The target is arsenate reductase from Alcaligenaceae.

Target sequence: MQISLYTLPNCEASKLTREAFLRAGIQFSERSAADQSPLEAPVVSTIVDRRIVAWRGHRADMIELLHALVSEGPVPAHGLSDLEEARHAVLTRHQALVQVEEHGAWPQSFLDECGDHALYRGSVVLDWLGY

Starting nanobody, numbered sequentially along the chain: QVQLQESGGGLVQAGGSLRLSCAASGSFSSRYAMGWYRQAPGKQREFVAISLLSSALFAGSVKGRFTISRDNAKNTVYLQMNSLEPEDTAVYYCNVPYRGLHYWGQGTQVTVSA

The predicted pose of the binder on its target:
Amino acid sequence: MQISLYTLPNCEASKLTREAFLRAGIQFSERSAADQSPLEAPVVSTIVDRRIVAWRGHRADMIELLHALVSEGPVPAHGLSDLEEARHAVLTRHQALVQVEEHGAWPQSFLDECGDHALYRGSVVLDWLGY
Amino acid sequence: QVQLQESGGGLVQAGGSLRLSCAASGSFSSRYAMGWYRQAPGKQREFVAISLLSSALFAGSVKGRFTISRDNAKNTVYLQMNSLEPEDTAVYYCNVPYRGLHYWGQGTQVTVSA
Repeated sequence: MQISLYTLPNCEASKLTREAFLRAGIQFSERSAADQSPLEAPVVSTIVDRRIVAWRGHRADMIELLHALVSEGPVPAHGLSDLEEARHAVLTRHQALVQVEEHGAWPQSFLDECGDHALYRGSVVLDWLGY
Repeated sequence: QVQLQESGGGLVQAGGSLRLSCAASGSFSSRYAMGWYRQAPGKQREFVAISLLSSALFAGSVKGRFTISRDNAKNTVYLQMNSLEPEDTAVYYCNVPYRGLHYWGQGTQVTVSA
């Protein structure tokens, strides 16, 4: 999995994110955010299951989930069939919304109540669905 | 309003098989989940399995022994229970989550004798 970290010099949030990646052993390519429009740092970007997964700012919660995703691998294309495995898995935003729709619930309600994030722990999605 | 009609329960010896059915009627979309919970005497109701549009989830205690399938034309879900054990003895309830609510059937008794 190729992860890009966009940073600026003299940016505390960029420094905190870089340090967290190094501490976790997350492999990444660092790039300058100075060439981006709009100018924002840090930005984390990767591709999972042929979709962009990205966030802005220092997000310790997203870094934790990214570390788990790198260590455990993405959800297989055919999905997970064990409830406990599903609770511990890391889902992309797209995968989470697919699960919400397959249970007959509204994606916007999930986003409003659980937050609009790049990644979710499976337990967050399943608890919201009533498991 | 969703109505659920369960069938297929009964008495079976350990190692045997049963197939449960649950037909949904009323205001129901075939793209929504249909599943099963069970409750043994003196225990809390527990999740067994659920059929989603393109996948399924199972409790660890039944994975590999139970399978789930559906017939969307009939709005019916099937639970195939193989290699049954006495610990599978319970009332099995059909469950349909729909528009933020959960609908339940009346239950069907499954008894597995040693």

All structures here are computed models, so every effect on binding is a prediction, not a measurement.

## Variant 1: Y32F and L57G

The starting nanobody is the current lead. Its Tyr32, in CDR1, rests against target Gly104, and its Leu57, in CDR2, against target Ser81. As long as Y32F and L57G are included, the binder is predicted to fall far short of the lead. No reliable pose emerges. Losing the leucine side chain could cost packing and loosen CDR2, though the missing tyrosine hydroxyl may also matter.

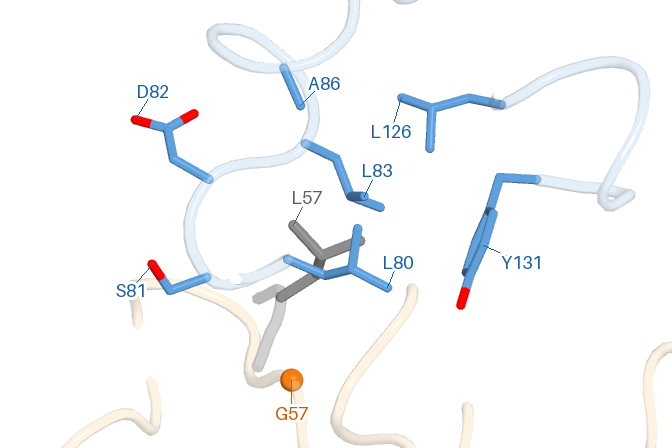
L57G near target Ser81, Asp82 and Leu83, with the old side chain gray, the new one orange and target residues blue. Here and below, any dashes link polar atoms that lie close in one sampled model; only those that persist from model to model count as bonds in the text.

## Variant 2: I50N and R99E

The binder's Ile50, in CDR2, packs against target Tyr131, while its Arg99, in CDR3, grazes target Gly104. Applied to the current lead, I50N and R99E strongly disfavor predicted binding. The model cannot place the binder with confidence. Plausibly, asparagine suits the aromatic ring poorly, or the new negative charge is unwelcome near the target's glutamates.

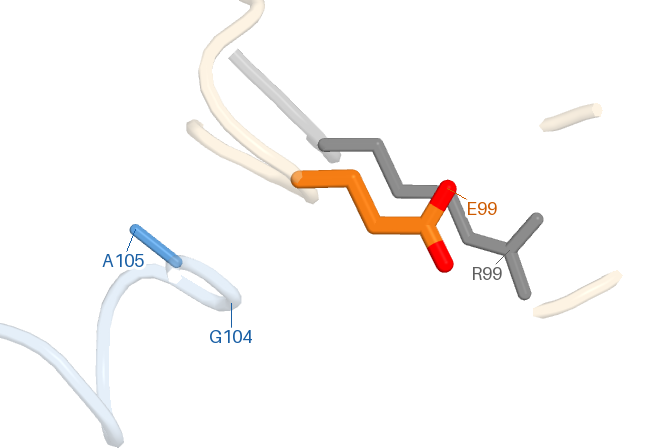
R99E with target Gly104 and Ala105.

## Variant 3: Y32S and S54F

Binder Tyr32 lies against target Gly104, and Ser54, in CDR2, hydrogen-bonds to target Glu102. Y32S and S54F on the binder send predicted binding down. Both new residues merely brush Glu102. Serine is probably too short to replace the ring, and phenylalanine has no hydroxyl to offer a carboxylate.

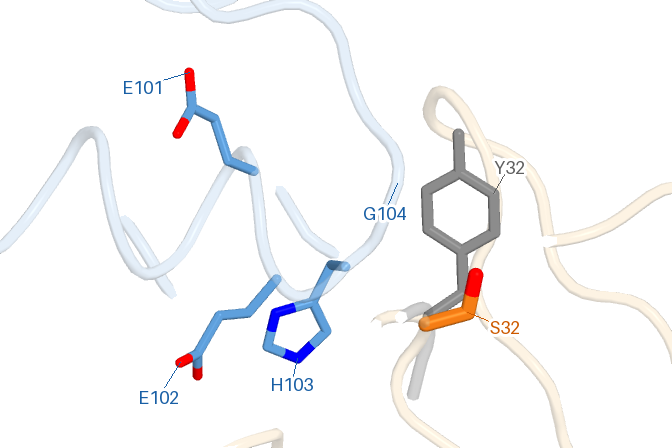
Y32S beside target residues Glu101 to Gly104.

## Variant 4: Y32N and A33F

Next to Tyr32 and its contact with target Gly104, binder Ala33 packs on target His103 and forms a main-chain hydrogen bond with target Glu102. With Y32N and A33F, the binder is expected to grip far worse. There is no trustworthy pose to inspect, but a phenyl ring may be too large where the backbones approach so closely.

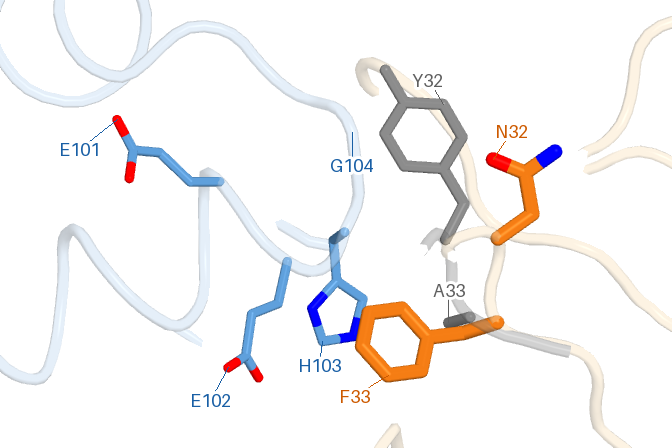
A33F and Y32N beside target residues Glu101 to Gly104.

## Variant 5: L53V and S54I

Both CDR2 residues meet target Glu102, Leu53 by packing and Ser54 by a hydrogen bond. As long as L53V and S54I are present, the binder should underperform the current lead in the model. Its placement is uncertain. Position 54 again loses its hydroxyl, and two adjacent beta-branched residues might strain the loop.

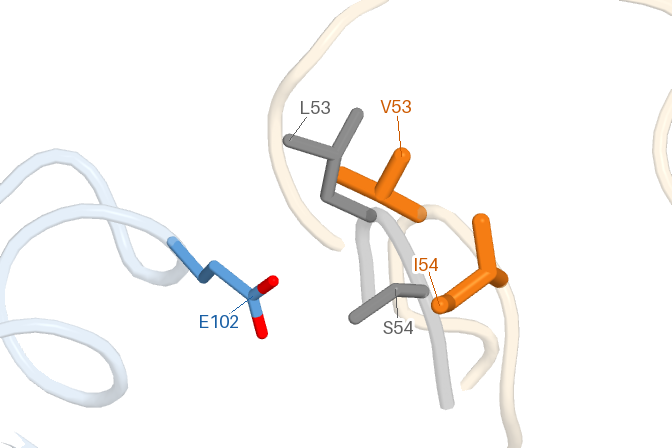
L53V and S54I with target Glu102.

## Variant 6: Y32H and I50S

In the lead, Tyr32 contacts target Gly104 and Ile50 contacts target Tyr131. Applied together, Y32H and I50S disfavor computed binding. His32 keeps the Gly104 contact, and Ser50 both touches and hydrogen-bonds to Tyr131. The contacts offer no clear explanation, although serine would bury less nonpolar surface than isoleucine.

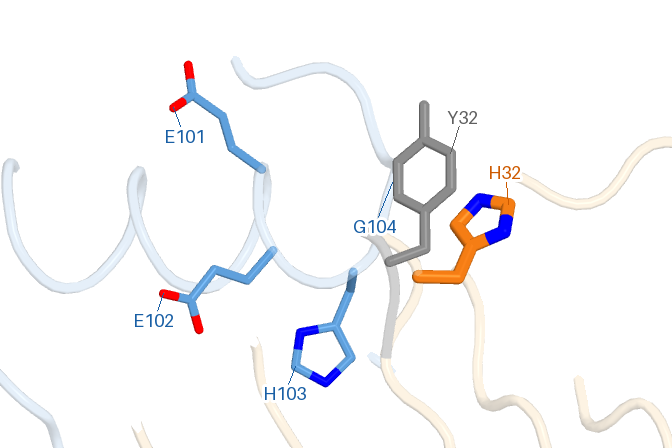
Y32H beside target residues Glu101 to Gly104.

## Variant 7: S54R and L57H

Binder Ser54 hydrogen-bonds to target Glu102, and Leu57 sits against target Ser81. S54R and L57H on the binder bring predicted binding sharply down. No dependable pose is found. Arginine could in principle pair with the glutamate, but position 54 may need something small, or position 57 something aliphatic.

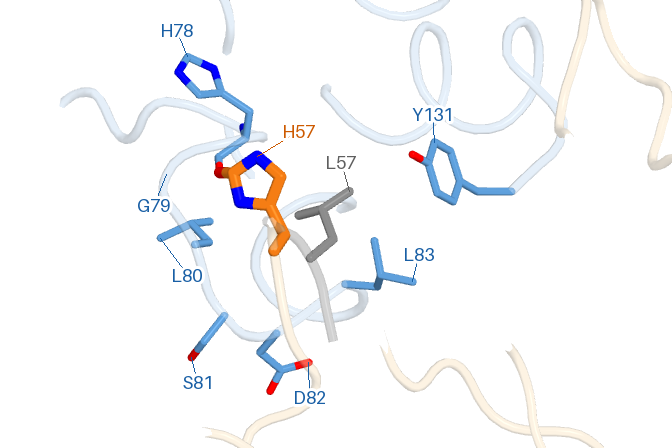
L57H near target residues His78 to Leu83 and Tyr131.

## Variant 8: F58H and R99L

Phe58, in CDR2, makes main-chain hydrogen bonds with target Ser81 and Leu83, while binder Arg99 only skims target Gly104. With F58H and R99L, the modelled grip is worse. His58 keeps those bonds and adds one to the Ser81 backbone. Leu99 bonds to Gly104 through the main chain and packs on target Trp106. Binder Ala33 loses target His103, however, so the gains may come with a less favorable seating.

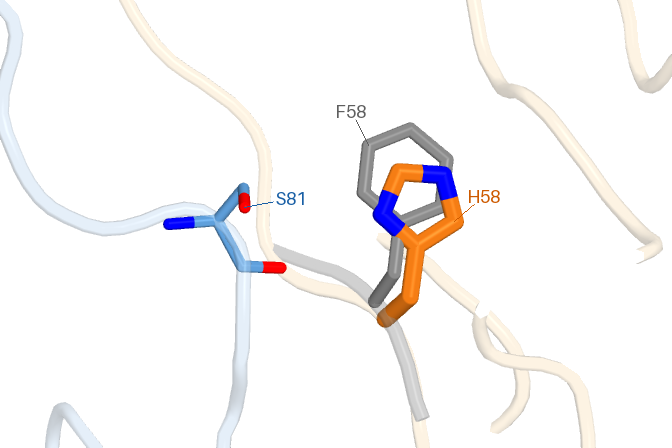
F58H with target Ser81.

## Variant 9: L53A and P97H

Binder Leu53 packs against target Glu102, and Pro97, in CDR3, hardly reaches target His103. As long as L53A and P97H are included, the binder is predicted to outbind the current lead, and both are carried forward. His97 packs against target His103 and Tyr131. Ala53 makes little contact with Glu102, but binder Arg31, in CDR1, now packs and forms a salt bridge there, and gains a main-chain bond with target Gly104. The imidazole probably fills space proline left empty, while the smaller residue at 53 may help Arg31 approach. Their contributions cannot be separated.

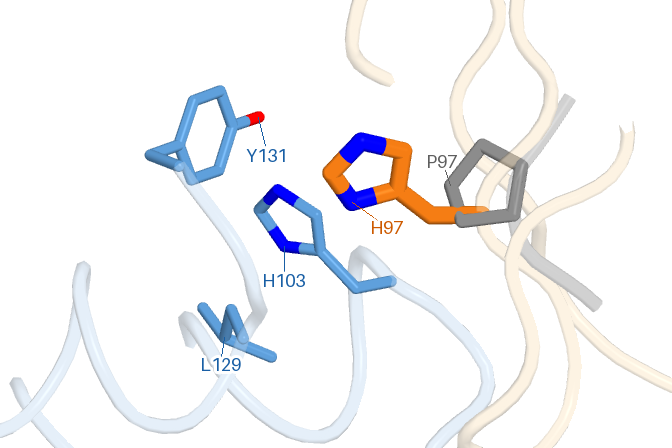
P97H with target His103, Leu129 and Tyr131.

## Variant 10: F58Y and G100K

Binder Phe58 pairs with the backbone of target Ser81 and Leu83, and Gly100, in CDR3, lightly touches target Gly104 and Ala105. Applied to the new lead, F58Y and G100K weaken predicted binding. Tyr58 preserves the pairing, and Lys100 forms a salt bridge with target Glu113 and packs on target Trp128. Binder Ser54, His97 and Arg99 gain hydrogen bonds, but Arg31 loses its hold on Glu102 and Gly104, apparently a poor trade.

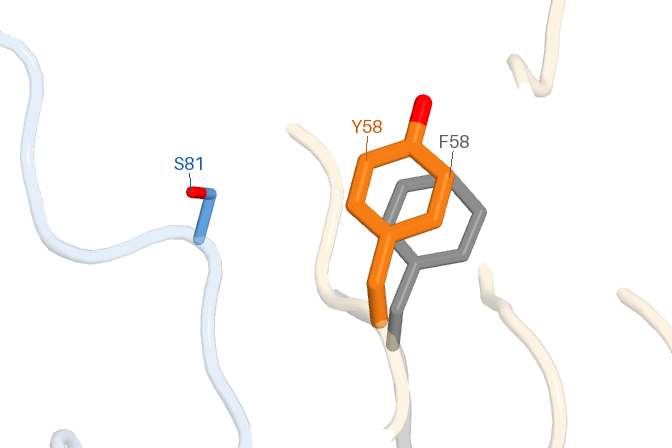
F58Y with target Ser81.

## Variant 11: F58M and Y98W

Phe58 supplies the binder's main-chain bonds to target Ser81 and Leu83, while Tyr98, in CDR3, brushes target His103 and Gly104. F58M and Y98W on the binder leave predicted binding below the lead's. Met58 retains the bonds, and Trp98 remains peripheral. Binder His102 loses its hydrogen bond to the backbone of target Leu129, perhaps because the larger ring nudges CDR3.

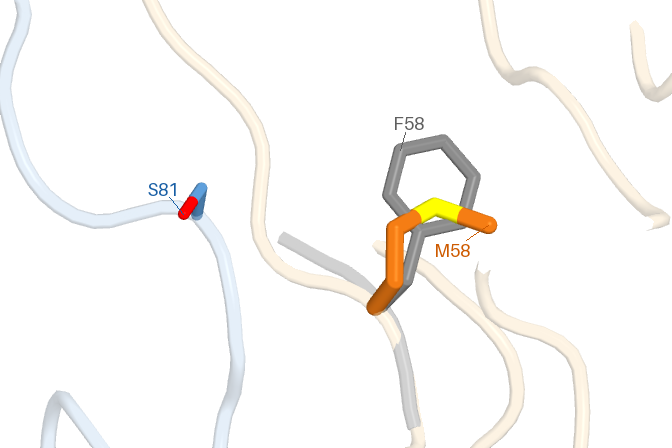
F58M with target Ser81.

## Variant 12: F58L and H97G

Binder Phe58 bonds to the main chain of target Ser81 and Leu83, and His97 packs against target His103 and Tyr131. With F58L and H97G, the predicted grip is far worse. Leu58 keeps the bonds and packs on Ser81, but Gly97 has no stable contact. Arg31 releases target Glu102 and Gly104, while binder Leu52, Ser54 and Ser55 engage Glu102 instead. This suggests that His97 anchors the pose, though F58L may share the blame.

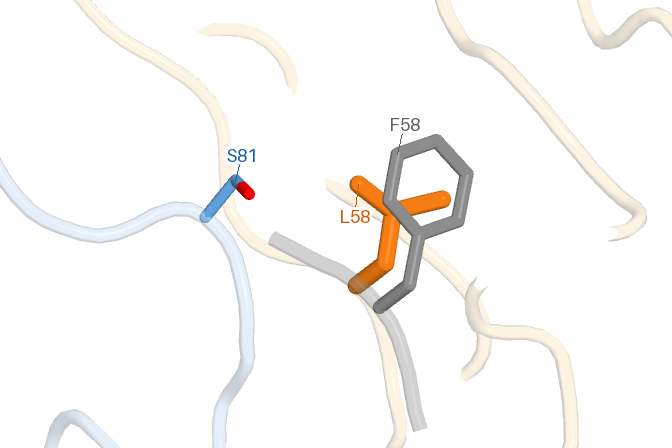
F58L with target Ser81.

## Variant 13: A53R and H102Q

Binder Ala53 scarcely contacts target Glu102. The binder's His102, in CDR3, hydrogen-bonds to the backbone of target Leu129 and packs on target Gly130. As long as A53R and H102Q are included, the binder is expected to outbind the current lead, and both are kept. Arg53 makes a backbone hydrogen bond to Glu102, Gln102 bonds to the Gly130 backbone, and His97 takes over the bond to Leu129. Arg31 gives up its Gly104 bond. The gain may reflect better-satisfied backbone groups on the target, plus positive charge near its glutamates.

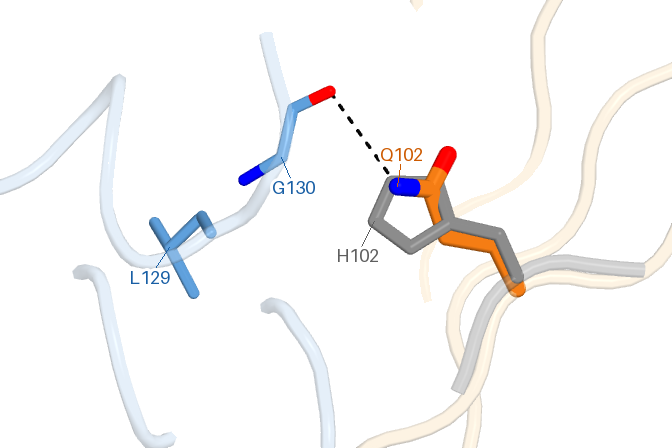
H102Q with target Leu129 and Gly130.

## Variant 14: I50R and G100M

Binder Ile50 rests on target Tyr131, and Gly100 grazes target Gly104, Ala105 and Trp106. Applied to the updated lead, I50R and G100M disfavor modelled binding. Arg50 packs against and hydrogen-bonds to Tyr131, and Met100 reaches target Trp128, but binder Gln102 loses its bond to Gly130. As with lysine, a long side chain at 100 may pull the binder away from better contacts.

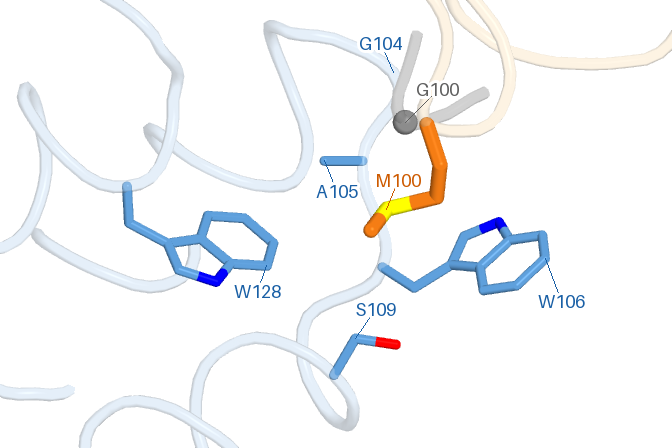
G100M with target Gly104, Ala105, Trp106, Ser109 and Trp128.

## Variant 15: A56T and F58S

Ala56, in CDR2, lightly contacts target Leu80 and Ser81, beside Phe58 and its main-chain bonds to target Ser81 and Leu83. A56T and F58S on the binder lower predicted binding. The local contacts persist, but binder His97 loses its bond to target Leu129. Since every replacement at 58 keeps the backbone pairing yet belongs to a weaker variant, the phenyl ring may support the binder's own structure.

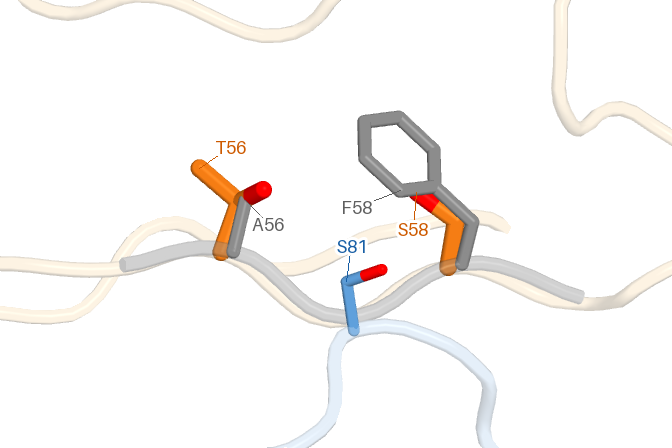
F58S and A56T with target Ser81.

## What the target wants

The best design is variant 13, carrying L53R, P97H and H102Q relative to the start. It is predicted to bind far better than the starting nanobody, with moderate confidence in the interface.

Final sequence: QVQLQESGGGLVQAGGSLRLSCAASGSFSSRYAMGWYRQAPGKQREFVAISLRSSALFAGSVKGRFTISRDNAKNTVYLQMNSLEPEDTAVYYCNVHYRGLQYWGQGTQVTVSA

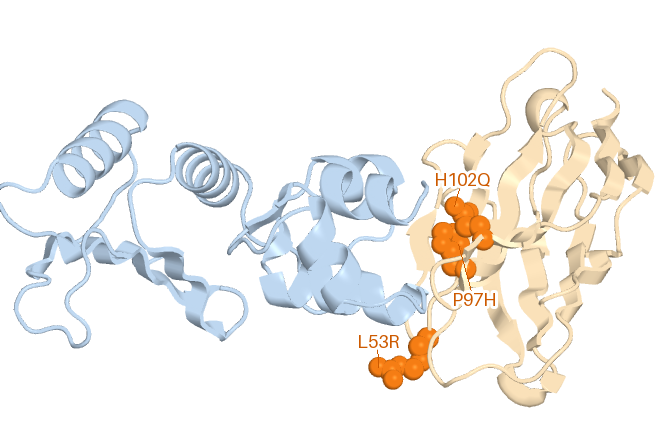
The final complex, with the target pale blue, the binder pale orange and side chains that differ from the start as orange spheres.

The predictions favor a binder that engages three stretches of the target. At target Ser81 to Leu83, they favor main-chain pairing from Phe58, nonpolar packing from Leu57 and framework Phe47, and a hydrogen bond from framework Lys63.

At target Glu101 to Trp106, they favor Arg31 for the salt bridge to Glu102, with Arg53 making a backbone hydrogen bond there. Small Ala33 and aliphatic Leu52 pack on His103, while Arg99 meets Gly104 and Trp106.

At target Leu129 to Tyr131, they favor hydrophobic Ile50 and Phe47 against the tyrosine, and side chains at 97 and 102 that can bond to the backbone. His97 also links His103 to Tyr131.

With the caveat that mutations always come in pairs, the predictions argue against replacing Tyr32, Leu57 or Phe58, adding bulk at 33, 54 or 100, and placing a polar residue at 50, glutamate at 99 or glycine at 97. New contacts that displace existing ones often leave predicted binding weaker.